# Mutations in a minibinder against a gammaproteobacterial HNH nuclease domain-containing protein

The target was an HNH nuclease domain-containing protein from Gammaproteobacteria.

Target sequence: MGRILRLDISGTPTSWLSREEAAVLYVKNLVQWEVGDKSLVIFGGTNRFTGKQSSLKISPVIATRGDSHRKKLVSGFNNRMLFRRDNYHCMYCGDKFSHAELTRDHVVPRAQGGLDIWENVVAACGKCNHFKADRTPEQAGMKLLAIPFRPNIFESMYLAQHTILADQMEYLEKQFSGKRIWKAA

Starting binder sequence: MSFEERLASARNGFSYLERGNREQIELAIRILRGWVEEYRRAGREREARIVEELIARAERLLRR

This is the structural model for those sequences.
């Protein structure tokens, strides 16, 4: 089932909503504007006297107000997002691997003061990660194939969601900094 | 990975480095220096010089 992309009133993504969560925002009159066509239907409660279920056509991308709490997707990133950023390639040997075969490698190891942040992590297969151990790539005589980077909020929304509708992707990709890198998979 | 794929990735990464902190830029420079050494050892001077231009760009960001 498709989710709804929630924006703040400036157009910056804040979260992915279930259809039920989106319906609540409409009932509370917190939806300010919508992007594109109203291609989704959300259902409300059934009237106990008539038996009719209310429905509403909405855009899969909505801008809302009143949200003082934003999910921090980038600060809490997970391995699936990391492996998607690196297109499921080991950044040392260059081969493609499954989620189960990849690990999170700290380019500057934690033992040497490296932080667990986007800019210091890459996808690496178990063999390369074990060989590198608690060394930097230079110390291990290994080459790192790409520069780790922190995705922006639009890219983070892309990385966080498995299923993205065409209108949602069109909206998000306008703000991608490396358009080709995200589609080159 | 081909040089062209690595170069494309590095160039995309520079759009993120413009907002990066000093530590992030310094790490990128160390990575790129490793590429220069790799390509020079292989006799691939053209590629090494292209990577050196990227290093120069990153060094200018540090001085910003």

All structures were computed, and every effect on binding is a prediction drawn from them rather than a measurement.

## Contacts along binder helices 1 and 2

The first candidate, Q24Y/R30L/E38K, was a much poorer predicted binder than the starting design. In the original helix 2, binder Q24 lay against target E119, binder R30 formed a salt bridge with target E138, and binder E38 met target K143. The mutant could not be placed reliably on the target. Losing the salt bridge and bringing two lysines together may both have hurt, but the effects were not separated.

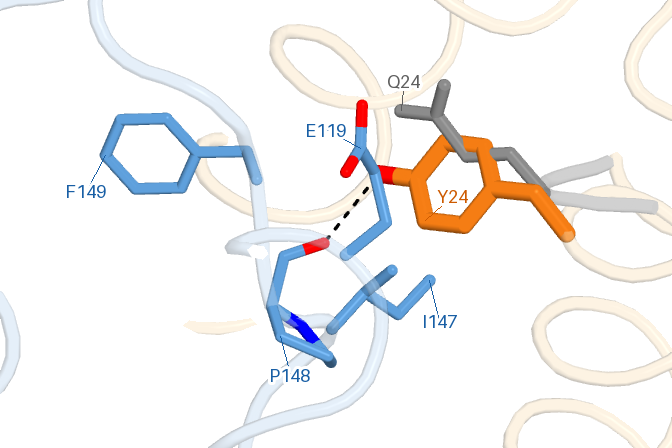
Binder Q24Y near target E119, I147, P148 and F149, with the old side chain in gray, the new one in orange and target residues in blue. These views use one predicted model apiece and draw its polar contacts as dashes; the description keeps to bonds found in a majority of the models.

N12L/L27N/L32F was also predicted to weaken binding greatly. Binder N12, in helix 1, had touched target G178 and I181, while binder L27 and L32, in helix 2, had made hydrophobic contacts with target V107 and I147, respectively. No dependable model emerged to show what replaced these contacts.

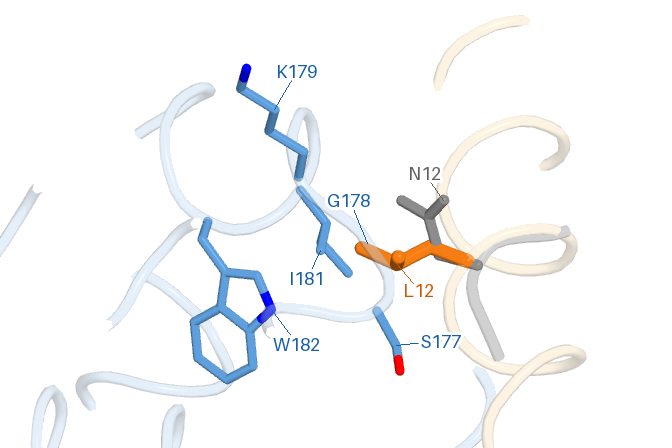
Binder N12L, laid onto the earlier design's pose, with target S177, G178, K179, I181 and W182.

A10I/N12P/E23A left predicted binding about the same, and the starting design remained the running best. In helix 1, binder I10 rested against target A146 and I147, where alanine had only grazed I147. Binder P12 kept the contact with target I181 and exchanged G178 for F149, and binder F14 gained a contact with target I147. Binder position 23 had no lasting contact in either form. The added hydrophobic packing thus brought no net benefit.

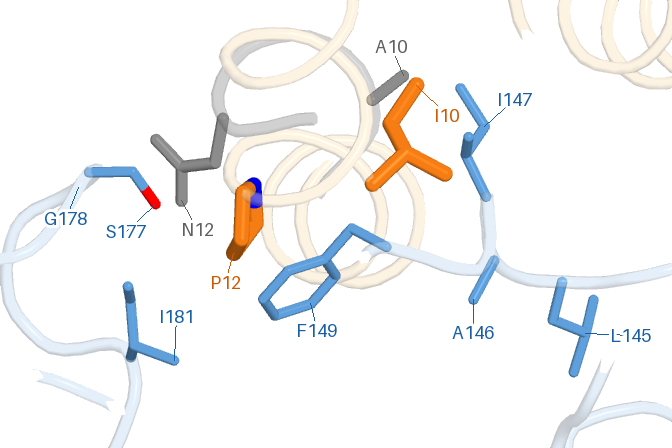
Binder N12P and A10I among target residues including A146, I147, F149, G178 and I181.

With R19L/L32F/E38G, predicted binding was much weaker. Binder R19, in helix 1, had no steady partner, whereas binder L32 and E38 had met target I147 and K143. The mutant's placement was uncertain. Phenylalanine may have been too bulky for the leucine's site, and glycine may have loosened helix 2, but neither was tested alone.

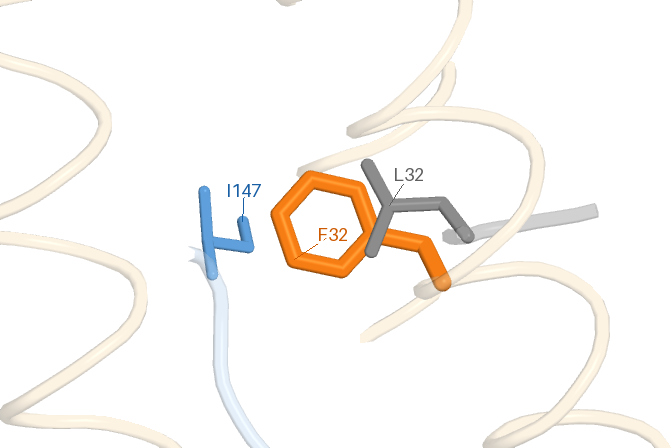
Binder L32F beside target I147.

Q24K alone was predicted to destabilize the complex severely. The binder's glutamine had lain against target E119, and the lysine variant found no reliable binding position. Lysine might have been expected to suit a neighboring glutamate, so charge does not explain the result. The site may depend on the shape or neutral amide of glutamine.

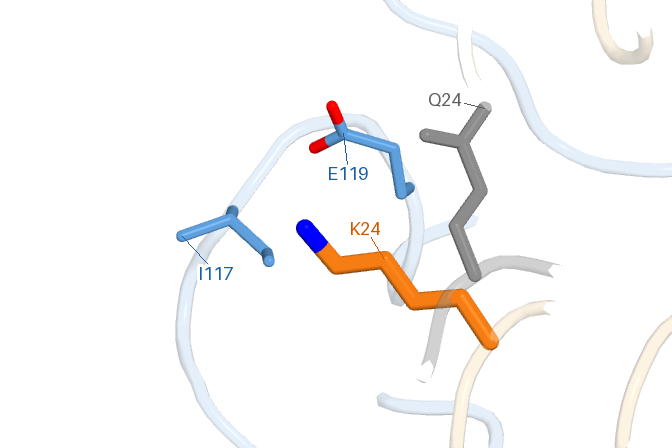
Binder Q24K with target I117 and E119.

## The target loop around R180 and the contacts beyond it

S9D was predicted to strengthen binding and was carried forward as the running best. In helix 1, binder S9 had only brushed target A146 and I181, whereas D9 settled against target R180 and formed a salt bridge with it. This new charge pair probably outweighed two lost contacts, those of binder M1 with target L145 and binder N12 with target G178.

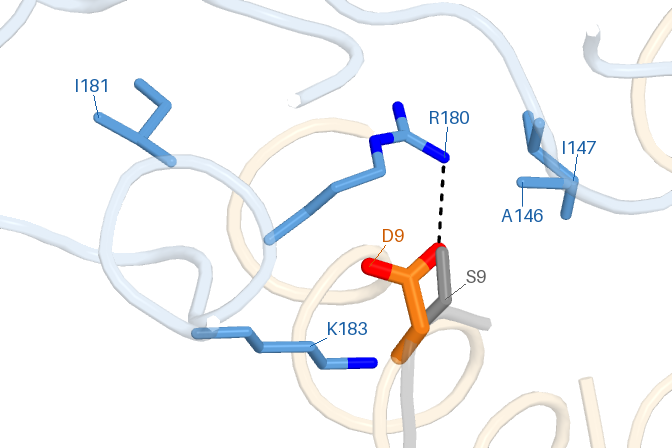
Binder S9D with target A146, I147, R180, I181 and K183.

Adding Y16F to that design produced a far poorer predicted binder. Binder Y16, in helix 1, had contacted target F149, S177 and G178 and made hydrogen bonds to target E155 and the G178 backbone. Phenylalanine touched target I147 and F149 but made neither bond. Binder D9 also lost its packing against target R180, although binder W35 gained a contact with target A146. Because the mutation removed only a hydroxyl, that group probably anchored the ring in this partly polar site.

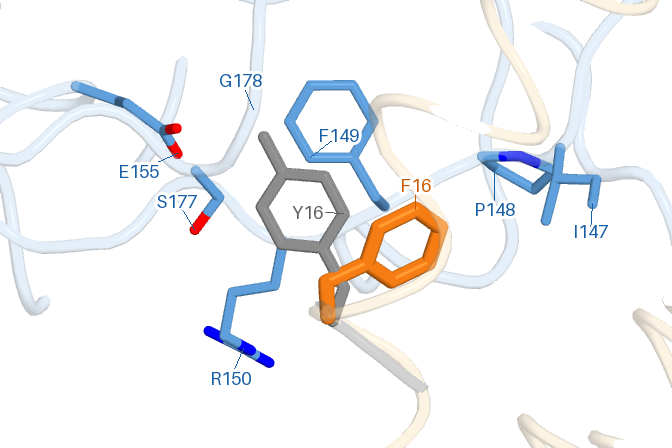
Binder Y16F amid target residues including I147, F149, E155, S177 and G178.

Predicted binding was also much weaker with L27E. In the running best, binder L27 made only glancing contact with target V107, V108, E119 and N120, and the mutant could not be positioned with confidence. A carboxylate would plausibly be unwelcome beside two valines and another glutamate, even where the leucine's contact looked slight.

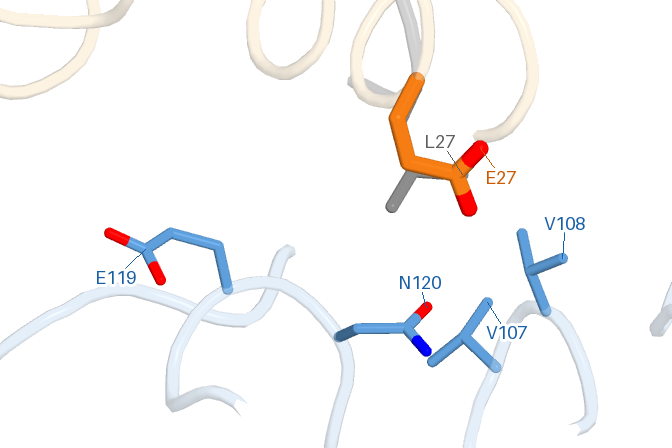
Binder L27E, superimposed on the earlier design's pose, with target V107, V108, E119 and N120.

E5R/E37R/E38A was predicted to destabilize the complex greatly. Binder E5, in helix 1, had no persistent contact, but binder E37 and E38 both lay against target K143, with E37 forming a salt bridge. The new contacts could not be established. Reversing one negative charge and removing the other beside this lysine is a likely cause, though a contribution from E5R cannot be excluded.

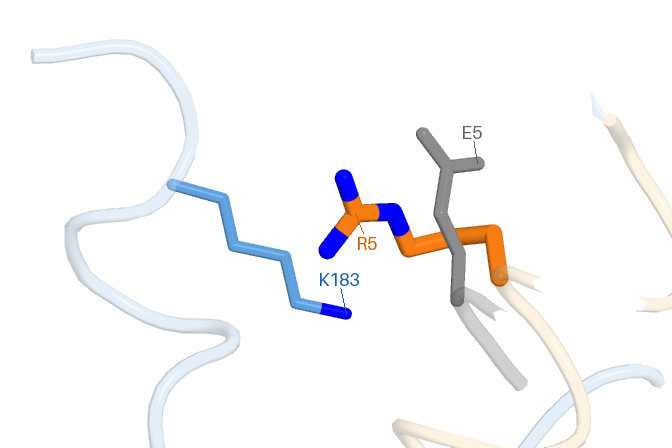
Binder E5R, laid onto the earlier design's pose, with target K183.

G13N gave a better predicted binder and joined S9D in the running best. Binder G13, in helix 1, had made no steady contact, whereas asparagine formed a hydrogen bond to the backbone of target K179. A hydrogen bond from binder R6 to the target L145 backbone was lost. The gain may reflect the new polar contact, a steadier helix without glycine, or both.

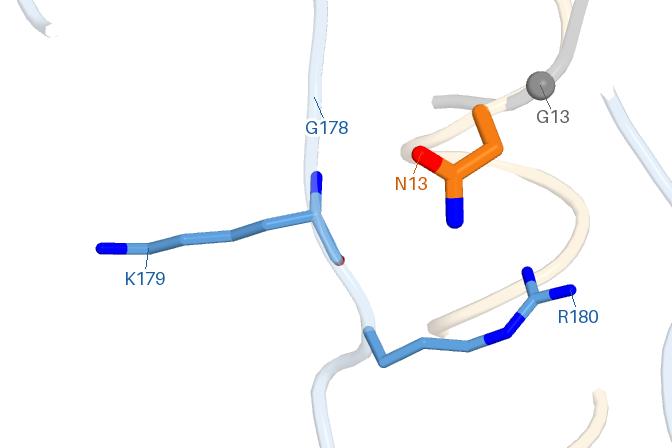
Binder G13N beside target G178, K179 and R180.

On this background, N12I was predicted to weaken binding and was not retained. Binder N12 had only skimmed target S177, G178 and K179, while isoleucine packed against these and R180. Binder N13 gained hydrogen bonds to target R180 and the I147 backbone, and binder R6 recovered its bond to the target L145 backbone. Only the contact of binder E38 with target K143 was lost, so the contacts do not readily explain the outcome.

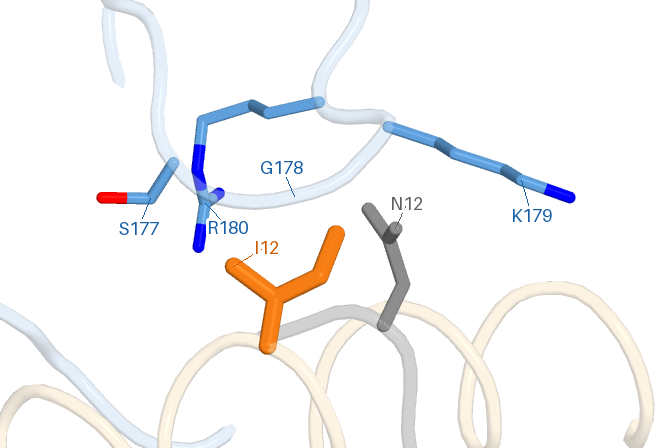
Binder N12I with target S177, G178, K179 and R180.

## Positions in and around the binding face

F14M left predicted binding essentially unchanged, and the running best stayed as it was. Neither side chain at this helix 1 position of the binder kept contact with the target, consistent with a tolerated exchange of one hydrophobic residue for another.

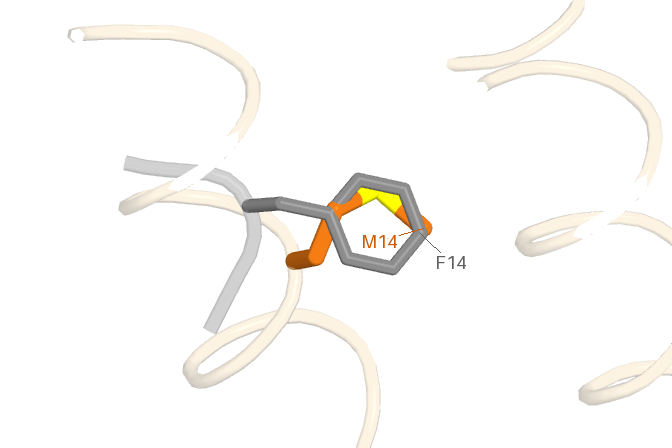
Binder F14M, with no target residue close enough to be drawn.

The candidate D9I/Q24Y/I31Q was a much poorer predicted binder. It removed the salt bridge from binder D9 to target R180, enlarged binder residue 24 beside target E119, and put a polar amide where binder I31, in helix 2, had met target L144. No trustworthy arrangement of the complex was obtained, and any of the three mutations could have contributed.

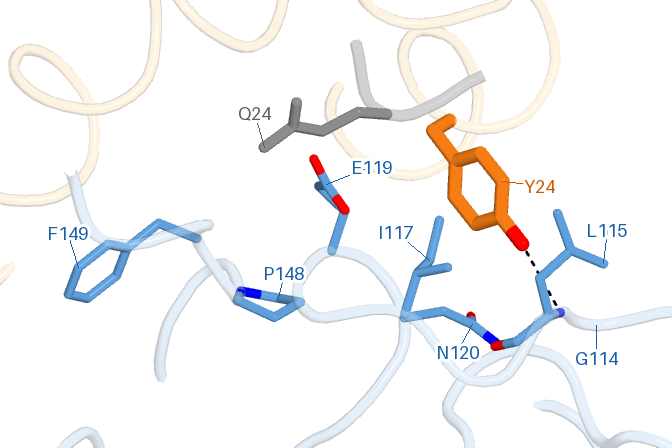
Binder Q24Y with target residues including I117, E119, N120, P148 and F149.

L27N by itself was predicted to weaken binding sharply. Binder L27 rested against target V107 in the running best, whereas asparagine only grazed target V108. Together with L27E, this suggested that the valine patch needs a nonpolar partner. L27N might also have sufficed to explain the earlier N12L/L27N/L32F result.

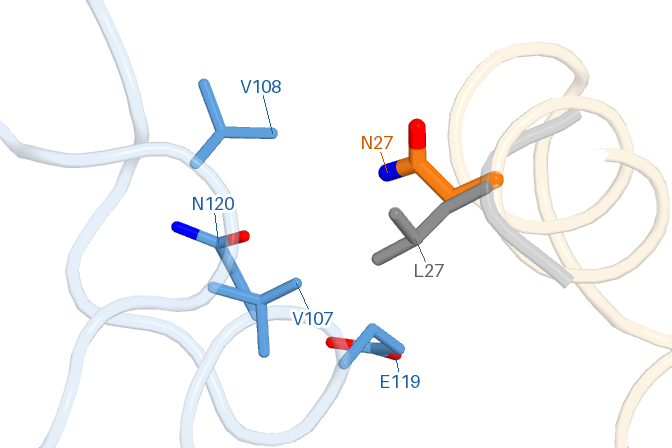
Binder L27N with target V107, V108, E119 and N120.

N12I/F14M/I50E was predicted to stabilize the complex and became the running best. Binder I12 lay against target G178 and R180, replacing the asparagine's light contacts, while neither M14 nor E50, in binder helix 3, engaged the target steadily. Elsewhere, binder M1 gained a contact with target H89 and a backbone-to-backbone hydrogen bond with target G94, and binder N13 bonded to the target I147 backbone. Since N12I alone had been unfavorable and F14M neutral, the benefit presumably depended on I50E or on the combination, perhaps through a shift in how the binder sat. I50E was not tested alone.

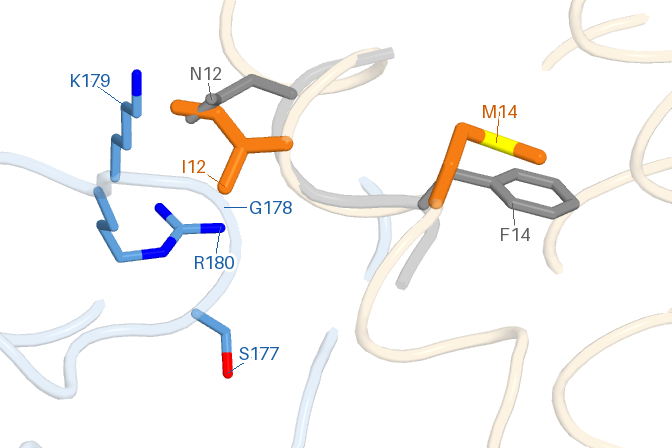
Binder N12I and F14M with target S177, G178, K179 and R180.

## The interface as a whole

The best design overall carried S9D/N12I/G13N/F14M/I50E. Its predicted binding was much stronger than that of the starting design, and its interface was modeled with confidence.

Final binder sequence: MSFEERLADARINMSYLERGNREQIELAIRILRGWVEEYRRAGREREAREVEELIARAERLLRR

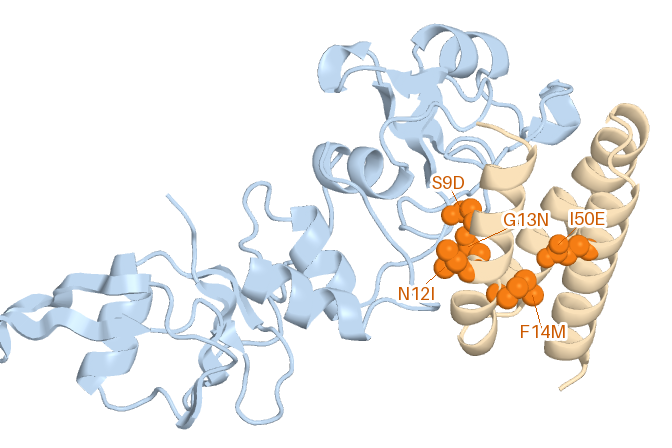
The whole final complex, with the target in pale blue, the binder in pale orange and side chains that differ from the start as orange spheres.

In binder helix 1, the predictions favored specific polar contacts: aspartate at position 9 for target R180, asparagine at 13 to reach the target backbone, and tyrosine at 16 to lie against target F149 and hydrogen-bond to E155. In helix 2, they favored glutamine at 24 beside target E119 and a nonpolar leucine at 27 against target V107 and P148. Single mutations supported each of these choices.

Binder A28, I31, L32 and W35 covered the hydrophobic target residues L144, L145 and I147, and binder R30 paired with target E138. The case for keeping these, and the binder's glutamates at 37 and 38 near target K143, rested only on modeled contacts or combined mutations. Isoleucine at binder position 12 was favored only alongside F14M/I50E.

The predictions argued against removing the hydroxyl of binder Y16, placing a polar or charged residue at 27, or putting lysine at 24. Neither extra contacts nor a nearby opposite charge was enough to ensure stronger predicted binding.